Engineer: The target is a bacterial Ig-like domain-containing protein from Pseudomonas: MRSKNQNLPAPTVQNSQNIELKEISIKDNGSHVSVVVSGLPASTKVTANFKVDTPNHEYDRHVSGTTSGTTPLKLRLDSGWYSQLSGKTATVTYTTDQGTSAALSIKIVD

The starting nanobody, numbered sequentially along its chain, is: EVQLVESGGGVVQPGGSLRLSCAASGFTGSINMMYWYRQAAGIERELIASISRLGRTFYVDSVKGRFTISRDNSENTMYLQMNSLRAEDTGLYYCAAYIWDDLSDNYIEYWGQGTLVTVSS

The predicted pose of the binder on its target:
């Protein structure tokens, strides 16, 4: 039996100028970053999960939004989400009624 | 309902000091992280300081050495002592907090309404 968790593409992360990031620099992203989800039908509820391997999952967060259908959904992560996570790697996924995405692994740096 | 209420903003001359407070109420969970953000006119809000439940702090370079964040967990209140204020510190100061929500099994981010700080001669 195959898992449905790999049917949706991984999210990307963009800076406030809509440029895709390979890493989240805390100093360069003093306001926010966005989790970007594309290719879903309109009116789809999306929950992005931001997970960091820490004791008791203290920094695990999620944020939700609803797709418009024609433009990518951008889910805002204010800089407080990552301000104390320098040196850590976050795993970012999203879930919908159509399944769970592949994971994005992204390093957080100063 | 959860409320974060900022106070302590006002008008001050360059070089002056202000102390901001943020009181959190209306919840049954615990507060993990607390933050101060600043928004100048026409600019997106930006983090300036944060403090964890255990008192670990973060400051952006522009305020390091001039601002001090602190919290009193017994009163669910956070403070920002702002010294050596400059014109570029003018803006709307928001507190934010991640507060545990049993229903979602997650921390939820809440925001205050903001308190205005104006640094002018």
């Amino acid at each position: 039996m195959r898992s449905k968790n790999q049917n949706l593409p991984a999210p990307t992360v963009q800076n406030s100028q809509n440029i895709e990031l390979k890493e989240i620099s805390i100093k360069d992203n003093g306001s926010h970053v966005s989790v970007v989800v594309s290719g879903l039908p309109a009116s789809t509820k999306v929950t992005a999960n931001f997970k960091v391997d820490t004791p008791n999952h203290e920094y695990d967060r999620h944020v939700s939004g609803t797709t418009s259908g024609t433009t990518p959904l951008k889910l805002r992560l204010d800089s407080g989400w990552y301000s104390q996570l320098s040196g850590k790697t976050a795993t970012v996924t999203y879930t919908t009624d159509q399944g769970t995405s592949a994971a994005l692994s992204i390093k957080i740096v100063d | 309902e959860v409320q974060l209420v900022e106070s302590g903003g006002g008008v001050v001359q360059p070089g002056g000091s202000l102390r901001l407070s943020c009181a959190a109420s209306g919840f049954t969970g615990s507060i993990n992280m607390m933050y101060w953000y600043r928004q100048a006119a026409g600019i997106e809000r930006e983090l300036i300081a944060s403090i964890s439940r255990l008192g670990r702090t973060f400051y952006v370079d522009s305020v390091k050495g001039r601002f001090t964040i602190s919290r009193d967990n017994s009163e669910n209140t956070m403070y920002l002592q702002m010294n050596s204020l400059r014109a570029e510190d003018t803006g709307l100061y928001y507190c934010a907090a991640y507060i545990w929500d049993d229903l979602s099994d997650n921390y939820i981010e809440y925001w205050g309404q903001g308190t205005l700080v104006t640094v002018s001669s």

Analyst: All structures and binding changes here are computed predictions, not laboratory measurements.

Engineer: The binder's R56, in CDR2, hydrogen-bonds through its backbone to target Q84. Is binding preserved with R56→S?

Analyst: No, predicted binding is reduced, so R56 stays. The variant has no reliable placement on the target, leaving no contacts to explain why.

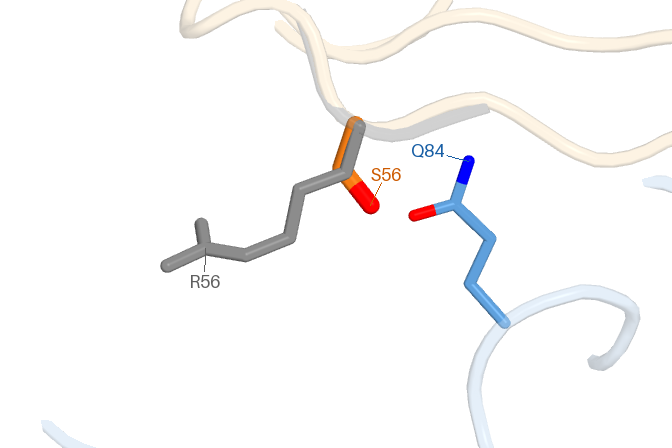
R56→S overlaid on the earlier pose near target Q84, with the old side chain gray, the new one orange and the target blue. These views use one predicted model apiece and draw its polar contacts as dashes; the text counts only contacts that most of the models share.

Engineer: N106 in CDR3 hydrogen-bonds to target H62 and rests against it. Does N106→T cost us anything?

Analyst: No cost; predicted binding holds. Threonine keeps the packing without the hydrogen bond, suggesting that bond is dispensable here. The baseline keeps N106.

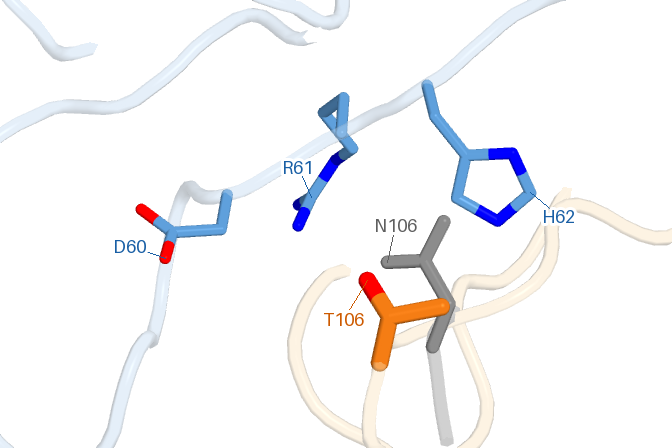
N106→T beside target D60, R61 and H62.

Engineer: M33 in CDR1 touches target Y59 and Q84, while Y107 in CDR3 touches target R61. Is M33→R with Y107→F bad news?

Analyst: Yes, modelled binding suffers badly, and neither is kept. No dependable pose emerges, and the added charge can't be judged separately from the lost hydroxyl.

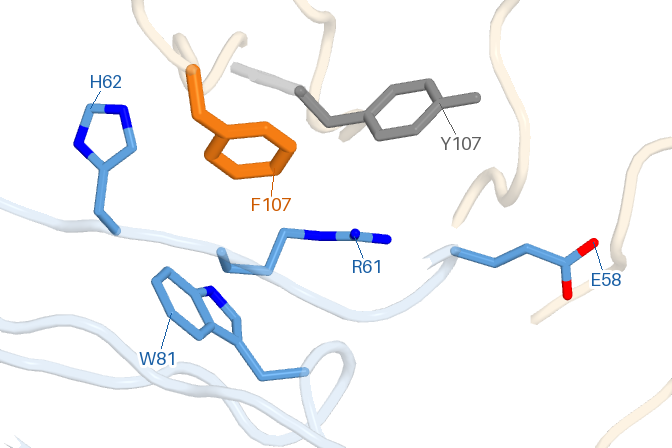
Y107→F overlaid on the earlier pose, with target E58, R61, H62 and W81.

Engineer: Y98 in CDR3 lies against target R61 and W81, hydrogen-bonding to the latter. Does Y98→D make a better binder?

Analyst: No, a far worse one in the prediction, with uncertain placement, so Y98 stays. A short, charged aspartate probably can't replace the ring's nonpolar packing.

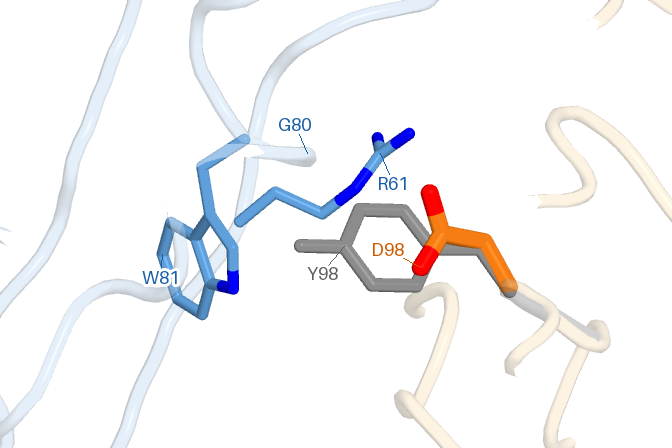
Y98→D overlaid on the earlier pose, with target R61, G80 and W81.

Engineer: I108 in CDR3 has no consistent target contact. Would skipping I108→G mean missing a better binder?

Analyst: No, it's predicted to bind about the same. Glycine makes no lasting contact either, which may explain the tolerance, although contacts elsewhere rearrange. The baseline stands.

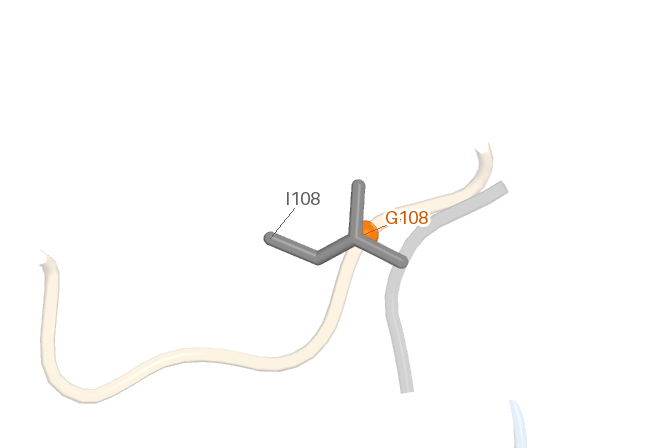
I108→G, with no target residue close enough to draw.

Engineer: F58 in CDR2 sits against target I26 and S83. Does binding survive F58→Q?

Analyst: Predicted binding falls sharply, so F58 stays. The variant's pose is unreliable, but polar glutamine is plausibly a poor partner for the target's hydrophobic I26.

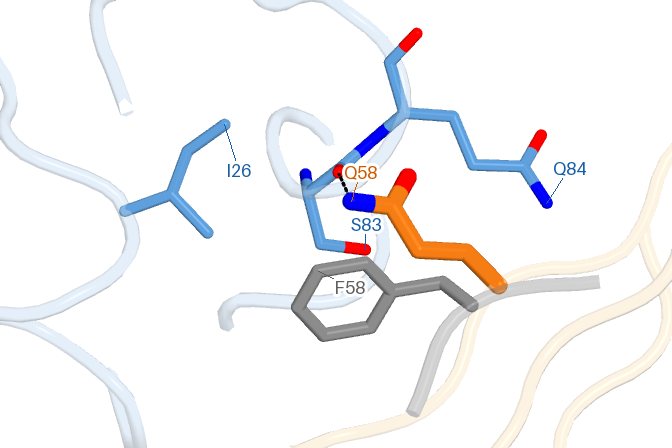
F58→Q beside target I26, S83 and Q84.

Engineer: N32 in CDR1 hydrogen-bonds to the backbone of target E58. Is there a cost to N32→R?

Analyst: No, it gains predicted binding and becomes the baseline. Arginine keeps that bond, lies along E58 and forms a salt bridge with it. Its reach and positive charge likely suit this acidic loop residue.

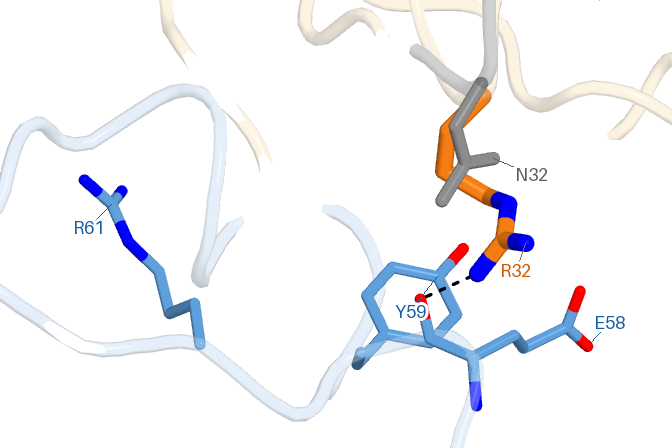
N32→R beside target E58, Y59 and R61.

Engineer: The binder's R32 now engages target E58, and its R56 backbone bonds to target Q84. Is R32→N with R56→L bad news?

Analyst: Yes, computed binding suffers greatly, so the baseline stands. N32 hydrogen-bonds to E58 without the packing or salt bridge, L56 keeps the backbone bond, and the binder shifts position. Undoing the arginine gain probably contributes, but leucine's share isn't isolated.

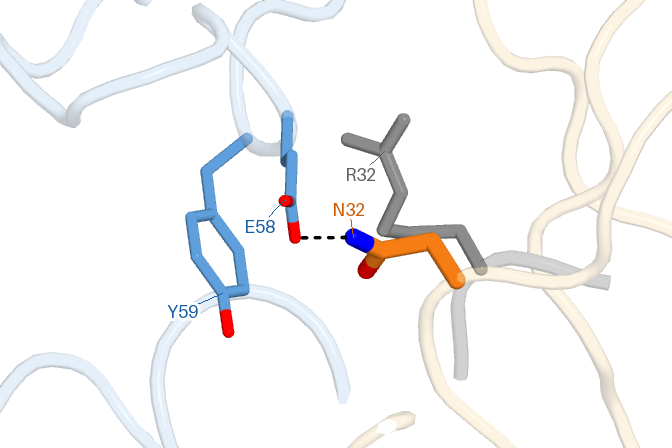
R32→N beside target E58 and Y59.

Engineer: Does R56→T, at that same backbone contact with target Q84, make this a better binder?

Analyst: No, the prediction is essentially no different, and R56 stays. The bond persists, presumably because it needs no particular side chain. That doesn't explain why serine fared worse on the earlier baseline.

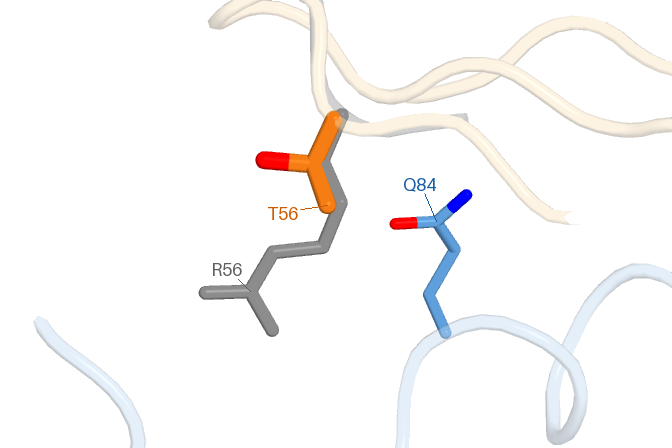
R56→T beside target Q84.

Engineer: The binder's R56 has that backbone bond, while its Y107 now only grazes target E58, D60 and R61. Would skipping R56→M with Y107→S mean missing a better binder?

Analyst: Yes, keep the pair; it's predicted to bind better and becomes the baseline. M56 retains the bond to target Q84, S107 brushes target E58 and R61, and binder R32 loses its salt bridge. These contacts don't explain the gain, and neither substitution can be credited alone.

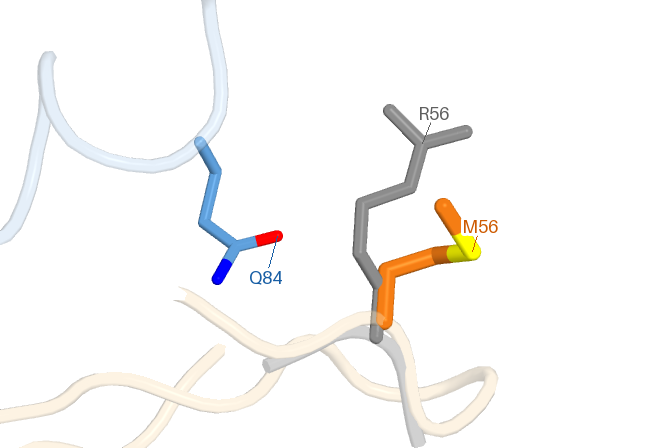
R56→M beside target Q84.

Engineer: M33 in CDR1 now nestles against target Y59, W81 and Q84. Is binding preserved with M33→W?

Analyst: No, it's greatly reduced in the prediction, so M33 stays. Tryptophan touches target E58 and Y59, giving up W81 and Q84, and binder Y37 loses its bond to the backbone of target S79. The rigid ring may be too bulky here.

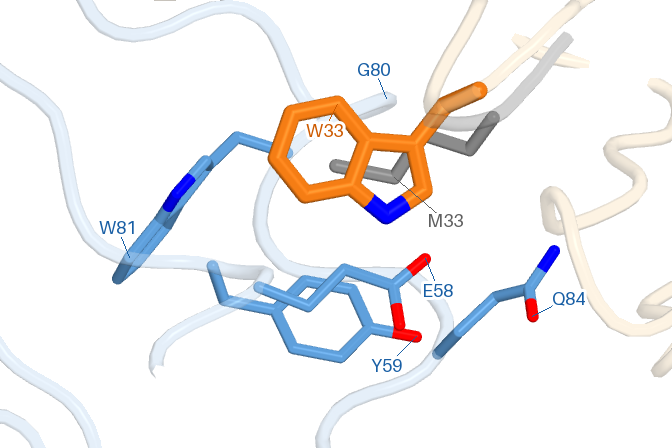
M33→W among target E58, Y59, G80, W81 and Q84.

Engineer: Starting from those same methionine contacts, does M33→Q cost us anything?

Analyst: No, it gains predicted binding, and Q33 joins the baseline. Glutamine packs only against target Y59, and some hydrogen bonds elsewhere disappear, so the contacts offer no clear reason. Perhaps a polar side chain of methionine's length suits this partly polar site.

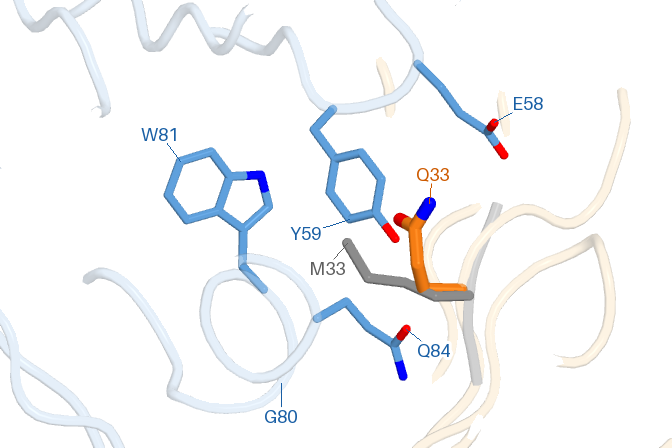
M33→Q among target E58, Y59, G80, W81 and Q84.

Engineer: The binder's N106 rests on target H62 and now hydrogen-bonds to its backbone. Is N106→Q bad news?

Analyst: Yes, expected binding suffers, and N106 stays. Glutamine keeps the packing but loses the bond. Threonine lost its hydrogen bond harmlessly on an earlier baseline, so the extra length may be the trouble.

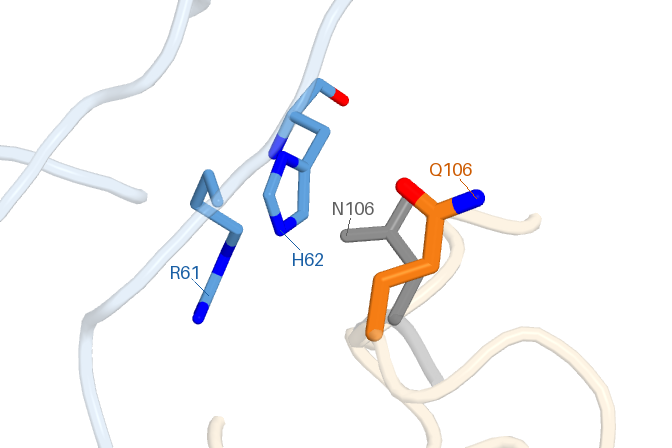
N106→Q beside target R61 and H62.

Engineer: Does N106→F, at that same contact with target H62, make a better binder?

Analyst: No, it's predicted to be far worse and isn't kept. Phenylalanine touches H62 without hydrogen bonding, while binder R32 trades its bond to the backbone of target E58 for a salt bridge. Bulk at 106 may disturb the wider fit.

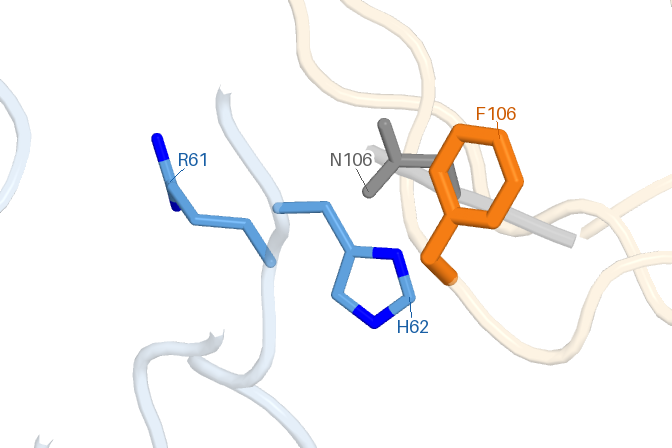
N106→F beside target R61 and H62.

Engineer: The binder's Y98 still lies against target R61 and W81. Would skipping Y98→L mean missing a better binder?

Analyst: Yes, keep it; modelled binding improves, and L98 enters the baseline. Leucine packs against target R61, and the backbone of binder S50 gains a hydrogen bond to target Q84. Given the aspartate result, nonpolar surface seems to matter here more than an aromatic ring.

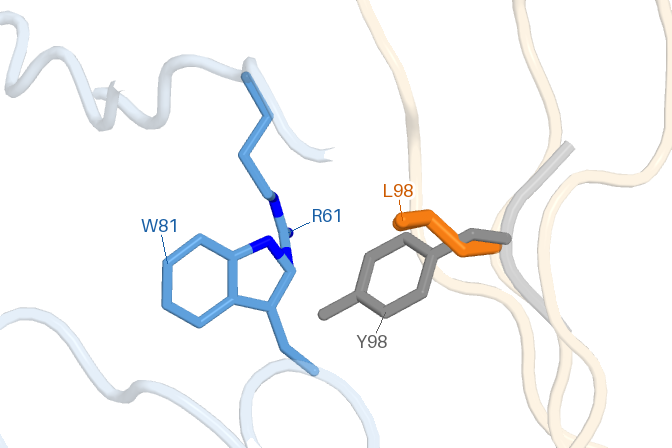
Y98→L beside target R61 and W81.

Engineer: The binder's Q33 leans on target Y59. Is binding preserved with Q33→N?

Analyst: No, predicted binding is reduced, so Q33 stays. Asparagine still touches Y59 and even adds a hydrogen bond to it, so the contacts don't account for the decline. Its shorter reach may fit less well.

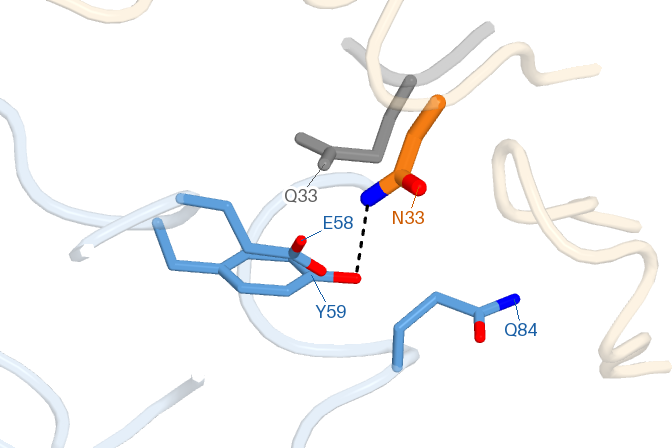
Q33→N beside target E58, Y59 and Q84.

Engineer: Which design is best overall?

Analyst: The one carrying N32→R, M33→Q, R56→M, Y98→L and Y107→S. It's predicted to bind far better than the start, with a confidently modelled interface: EVQLVESGGGVVQPGGSLRLSCAASGFTGSIRQMYWYRQAAGIERELIASISRLGMTFYVDSVKGRFTISRDNSENTMYLQMNSLRAEDTGLYYCAALIWDDLSDNSIEYWGQGTLVTVSS

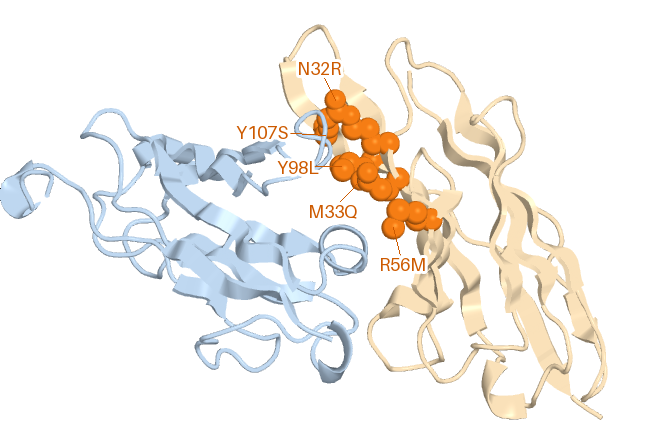
The final complex, with the target pale blue, the binder pale orange and side chains that differ from the start as orange spheres.

Engineer: What does this target want from a binder?

Analyst: The predictions favor arginine at binder position 32 against target E58, glutamine at 33 against target Y59, phenylalanine at 58 over target I26 and S83, nonpolar leucine at 98 against target R61, and a small polar residue at 106 beside target H62. Binder M56 and S107 are supported only as a pair, with 56 holding target Q84 through its backbone.

The modelled interface also includes positions left untested. In the framework, E44 forms a salt bridge with target R76, and Y37 and L47 hydrogen-bond to the target's backbone. In CDR2, S50 bonds to target S83 and Q84, and R53 pairs with target E58.

On the binder, the predictions disfavor tryptophan or asparagine at 33, serine at 56, glutamine at 58, aspartate at 98, and longer or bulkier side chains at 106.